The target is a YlxP-like protein from Clostridiaceae: MIVGTAIIRLRLFTPHTLKEKRQIIKSLISKIGKYNVSIAEIGENDKWQLSEIGIAAVSNDKKTIDAIFNSIFEQIDEDERVEIIDIVKEML

The starting binder is a 116-residue nanobody: QLQLVESGGGLVQAGGSLRLSCTASGSVYRMGWFRQGPGKEREFVAYIHLSSGTIYYADSVKGRFTISRDNAKNTLYLQMNSLKSEDTAVYYCAARPSKYEYGLVWGKGTRVTVSS

Residues are numbered sequentially along each chain, not by an antibody scheme. The site spans a target helix bearing Phe73 and Asp77, a loop with Glu80, a strand that includes Glu83 to Ile87, and a neighboring patch around Phe13 and Thr14. The nanobody meets it with all three CDR loops and part of its framework. All structures and binding effects described here are computed, and none has been tested experimentally.

## Y56Q

Y56Q leaves predicted binding about the same. The binder's Tyr56, just past the CDR2 loop, rests against target Phe13 and Thr14 and hydrogen-bonds to the backbone of Glu80. Glutamine gives up only the Thr14 contact, which may explain why it is tolerated. The starting design remains the current lead.

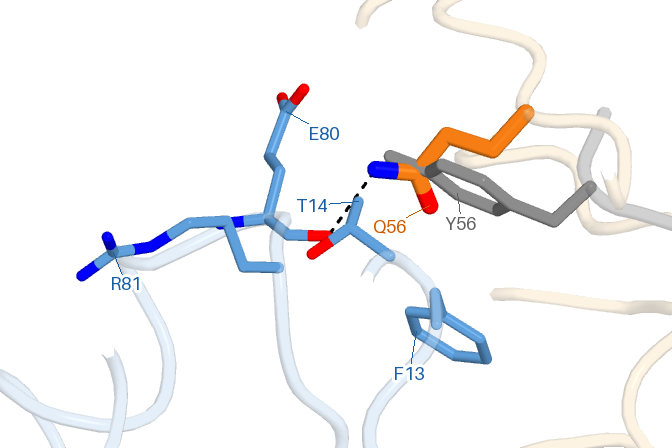
Y56Q is shown with the old side chain in gray, the new one in orange, and target Phe13, Thr14, Glu80 and Arg81 in blue. The close-ups each come from a single predicted structure, whose polar contacts are dashed; a bond that most other predictions lack is treated as absent in the text.

## R96H

R96H is predicted to weaken binding greatly. At the start of CDR3, Arg96 forms salt bridges with target Asp77 and Glu83. Histidine is shorter and mostly uncharged, so it probably cannot serve both carboxylates, and the mutant has no reliable placement on the target.

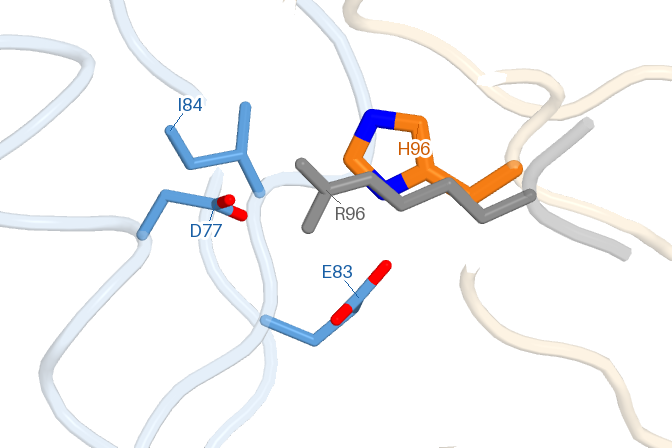
R96H is shown with target Asp77, Glu83 and Ile84.

## Y56K

With Y56K, the modelled interaction gets weaker, and the binding geometry becomes uncertain. Since glutamine is tolerated here, losing the ring is not a sufficient explanation. Lysine's charged tip may be a poor neighbor for target Phe13.

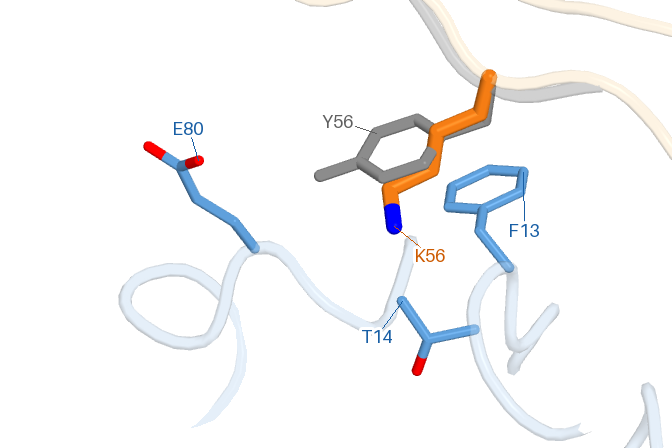
Y56K is laid onto the earlier design's pose beside target Phe13, Thr14 and Glu80.

## T54R

T54R makes no appreciable difference to predicted binding. Thr54 in CDR2 only grazes target Glu80, whereas arginine lies against it and forms a salt bridge. The cost of desolvating and ordering a long side chain may cancel that gain, and the mutation is not kept.

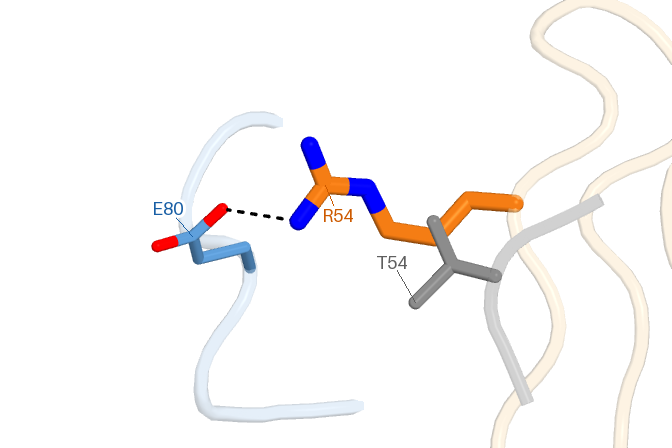
T54R is shown beside target Glu80.

## L104K

The calculation disfavors L104K. Leu104 in CDR3 pairs with target Ile85 through a backbone hydrogen bond and also packs against it. Lysine could in principle make the same bond, so poorer nonpolar packing is a plausible cause, though the mutant's pose is too uncertain to confirm this.

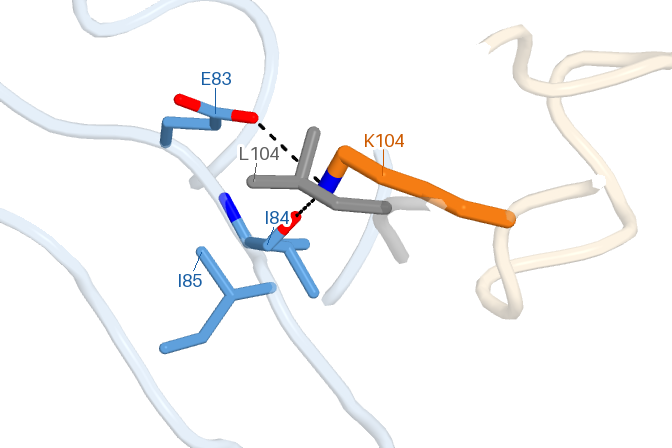
L104K appears with target Glu83, Ile84 and Ile85.

## Y102R

Predicted binding is weaker with Y102R. The ring of Tyr102 in CDR3 lies against target Phe73, Asp77, Ile84 and Ile87, where helix meets strand. The mutant cannot be placed with confidence, suggesting that this largely hydrophobic surface suits a ring better than a charge, despite the nearby aspartate.

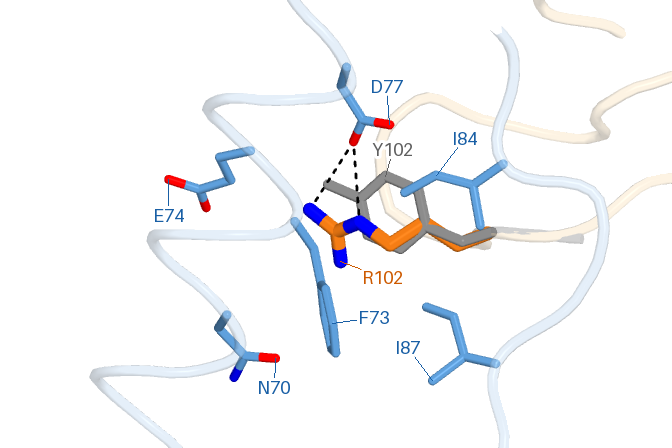
Y102R is shown among target Asn70, Phe73, Glu74, Asp77, Ile84 and Ile87.

## L104R

L104R is predicted to weaken binding. Leucine's contacts with target Ile85 again give way to an uncertain pose. Two cationic replacements now point the same way: this position seems to prefer a nonpolar side chain, even with acidic target residues nearby.

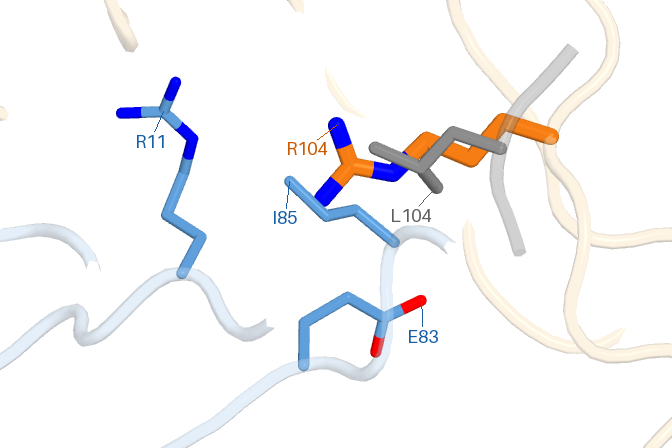
L104R appears with target Arg11, Glu83 and Ile85.

## Y100G

Y100G is predicted to strengthen binding, and the mutant becomes the current lead. Neither tyrosine nor glycine at this CDR3 position makes a consistent target contact. The gains appear elsewhere: binder Ser52 and Thr54 now hydrogen-bond to target Glu80, and binder Leu104 packs against target Glu83. Glycine may let the loop relax and the nanobody settle differently, but the contacts do not establish how.

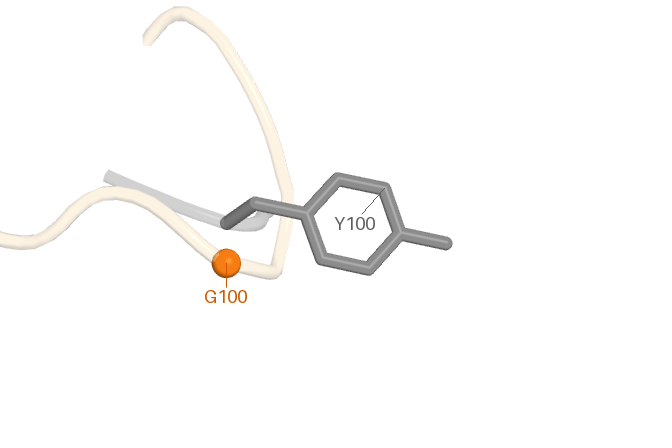
Y100G is shown with no target residue close enough to be drawn.

## S52H

The modelled interaction gets weaker with S52H. Ser52 in CDR2 hydrogen-bonds to target Glu80, which histidine hardly contacts. Binder Phe34 and Tyr56 also lose their packing against target Arg11 and Thr14, respectively, as if the bulkier residue shifts the interface.

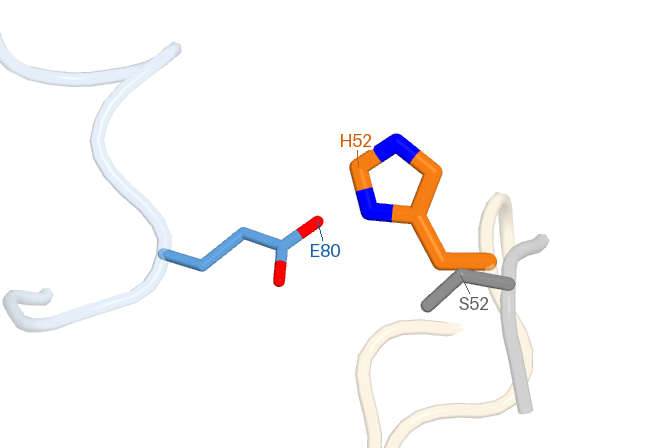
S52H is shown beside target Glu80.

## R30Y

R30Y is strongly disfavored by the calculation. Arg30 in CDR1 forms salt bridges with target Asp77 and Glu83, the same pair that binder Arg96 engages. Tyrosine yields no dependable pose, which suggests that one arginine alone cannot satisfy this acidic patch.

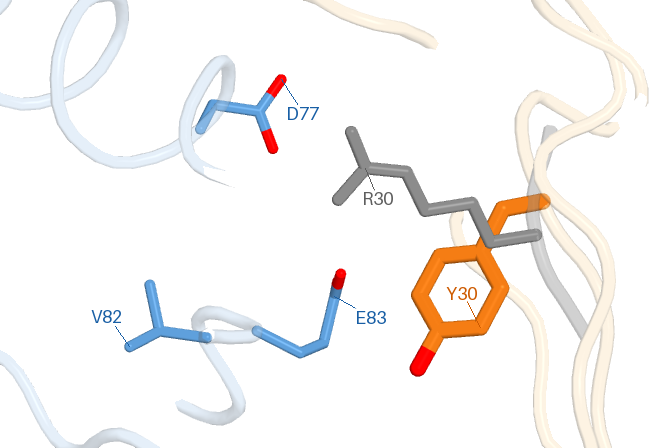
R30Y appears with target Asp77, Val82 and Glu83.

## Y56W

Predicted binding is essentially unchanged by Y56W. Like tyrosine, tryptophan covers target Phe13 and Thr14 and hydrogen-bonds to the Glu80 backbone. The larger ring finds no additional partner, and the current lead keeps Tyr56.

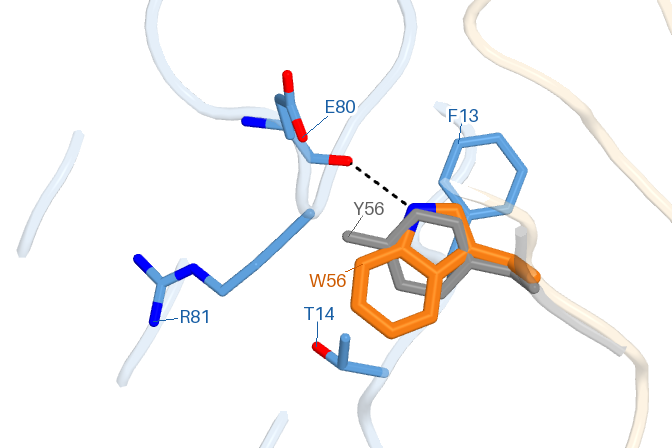
Y56W is shown with target Phe13, Thr14, Glu80 and Arg81.

## Y47L

Y47L makes the modelled interaction much weaker. Tyr47, on the strand leading into CDR2, touches target Phe13 and Glu83 and hydrogen-bonds to the latter. Leucine retains only the Phe13 contact. Although binder Arg30 gains packing against Glu83, binder Arg42, Ser52 and Tyr56 lose contacts with target Arg11, Glu80 and Thr14, respectively. Tyrosine thus appears to brace the interface by spanning a nonpolar and an acidic residue.

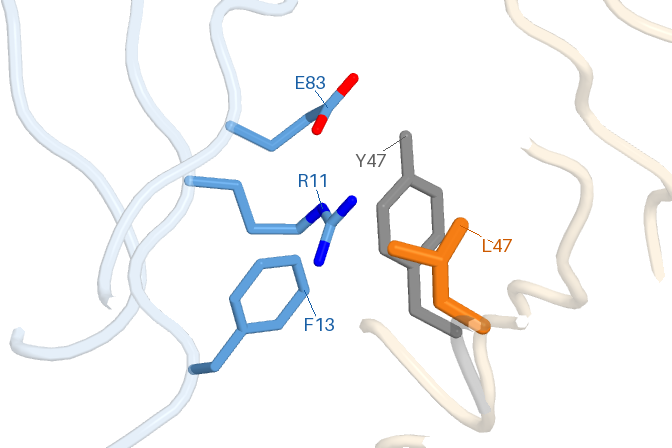
Y47L appears with target Arg11, Phe13 and Glu83.

## Y47F

Y47F is predicted to weaken binding, though less severely than Y47L. Phenylalanine preserves the packing against target Phe13 and Glu83 but cannot hydrogen-bond to Glu83, and the bond from binder Ser52 to target Glu80 also disappears. Together, the two mutants suggest that ring and hydroxyl each contribute.

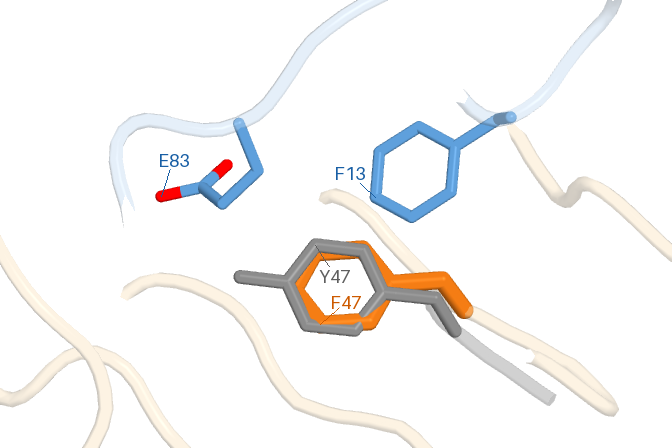
Y47F is shown with target Phe13 and Glu83.

## T54R in the Y100G background

This time, T54R is disfavored by the calculation. In the current lead, Thr54 already hydrogen-bonds to target Glu80. Arginine substitutes a salt bridge, but binder His49 loses its packing against Glu80, Ser52 its hydrogen bond to Glu80, and Arg42 its backbone hydrogen bond to target Arg11. A previously neutral mutation now carries a cost, probably because there is a polar network to disrupt.

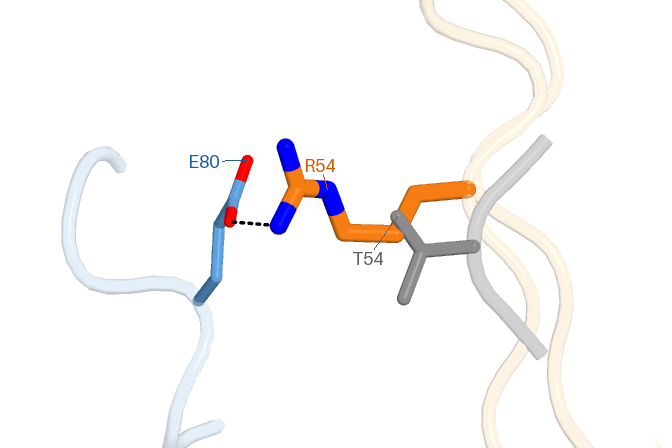
T54R is shown in the Y100G background beside target Glu80.

## R96N

Predicted binding is far weaker with R96N, and no trustworthy pose emerges. Asparagine is polar but short and neutral, so it cannot reproduce the salt bridges to target Asp77 and Glu83. As with histidine, the likely problem is lost charge and reach.

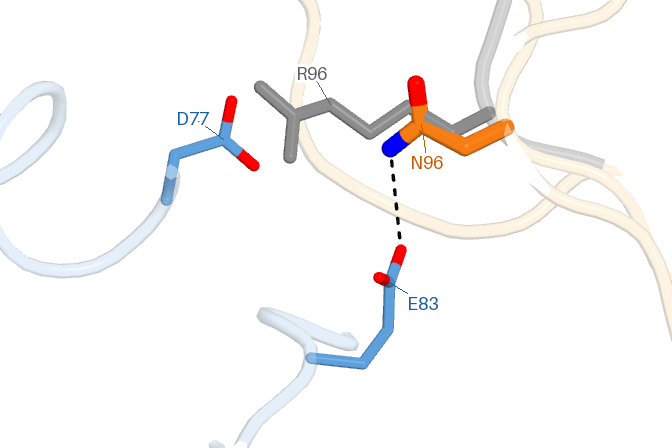
R96N appears with target Asp77 and Glu83.

## Y102W

With Y102W, the modelled interaction gets stronger. Tryptophan keeps tyrosine's contacts with target Phe73, Asp77, Ile84 and Ile87 and extends to Glu74. Its broader ring system probably covers the surface between helix and strand more fully. The mutation joins Y100G in the current lead.

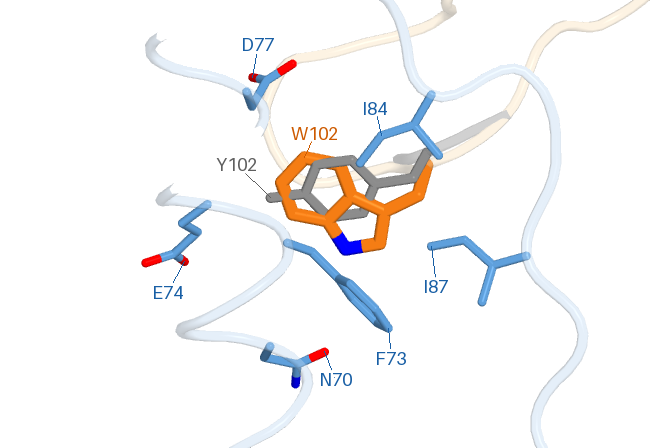
Y102W is shown among target Asn70, Phe73, Glu74, Asp77, Ile84 and Ile87.

## G103L

G103L is predicted to weaken binding sharply. Gly103 in CDR3 makes a backbone-to-backbone hydrogen bond with target Ile84, whereas the mutant has no well-defined pose. A leucine side chain may obstruct this close approach or disfavor a backbone shape that glycine adopts easily.

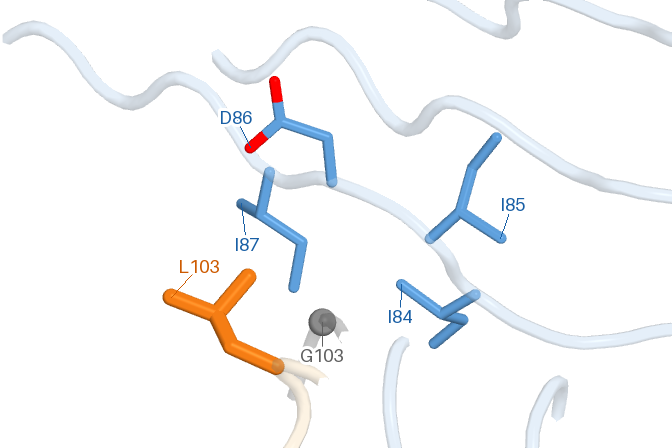
G103L appears with target Ile84, Ile85, Asp86 and Ile87.

## H49F

The calculation favors H49F, and it is carried forward. His49 in CDR2 rests against target Glu80 and hydrogen-bonds to its backbone. Phenylalanine loses that bond but keeps the packing and also reaches target Phe13. The added aromatic contact apparently outweighs the lost polar one.

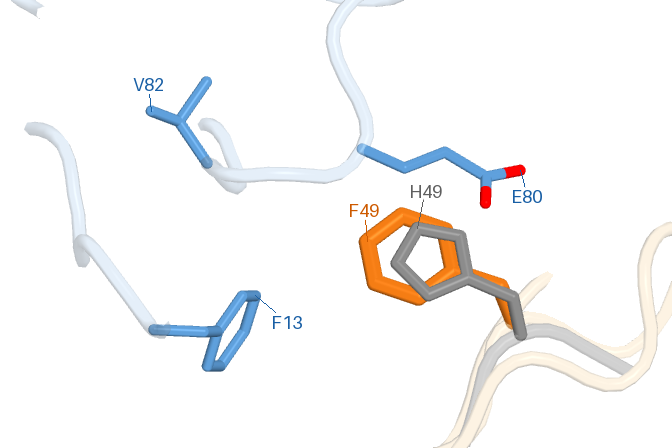
H49F is shown with target Phe13, Glu80 and Val82.

## The final design and its site

The best design combines H49F, Y100G and Y102W. Its interface is modelled with confidence, and its predicted binding is much stronger than that of the starting nanobody.

Its sequence is: QLQLVESGGGLVQAGGSLRLSCTASGSVYRMGWFRQGPGKEREFVAYIFLSSGTIYYADSVKGRFTISRDNAKNTLYLQMNSLKSEDTAVYYCAARPSKGEWGLVWGKGTRVTVSS

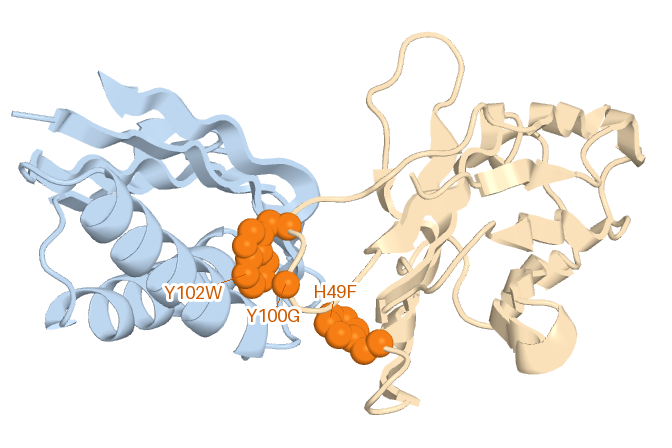
The final complex is shown with the target in pale blue, the binder in pale orange, and the side chains changed by H49F, Y100G and Y102W as orange spheres.

The predictions favor a binder that meets target Asp77 and Glu83 with two long, positive side chains, Arg30 and Arg96. Around them, they favor aromatic packing: binder Trp102 between the target's helix and strand, and binder Tyr47 and Phe49 against target Phe13, with the Tyr47 hydroxyl bonded to Glu83. Binder position 56 is more forgiving, accepting tyrosine, tryptophan or glutamine, each of which touches Phe13 and bonds to the Glu80 backbone.

Small polar residues, Ser52 and Thr54, suit target Glu80. In CDR3, the calculation prefers glycine to tyrosine at position 100, and favors keeping Gly103 and nonpolar Leu104 paired with the target strand. It argues against replacing either arginine or Tyr47, adding bulk at 52 or 103, and placing positive charge at 56, 102 or 104, or at 54 once the Glu80 hydrogen bonds have formed. Acidic as this site is, none of the added positive charges improves predicted binding.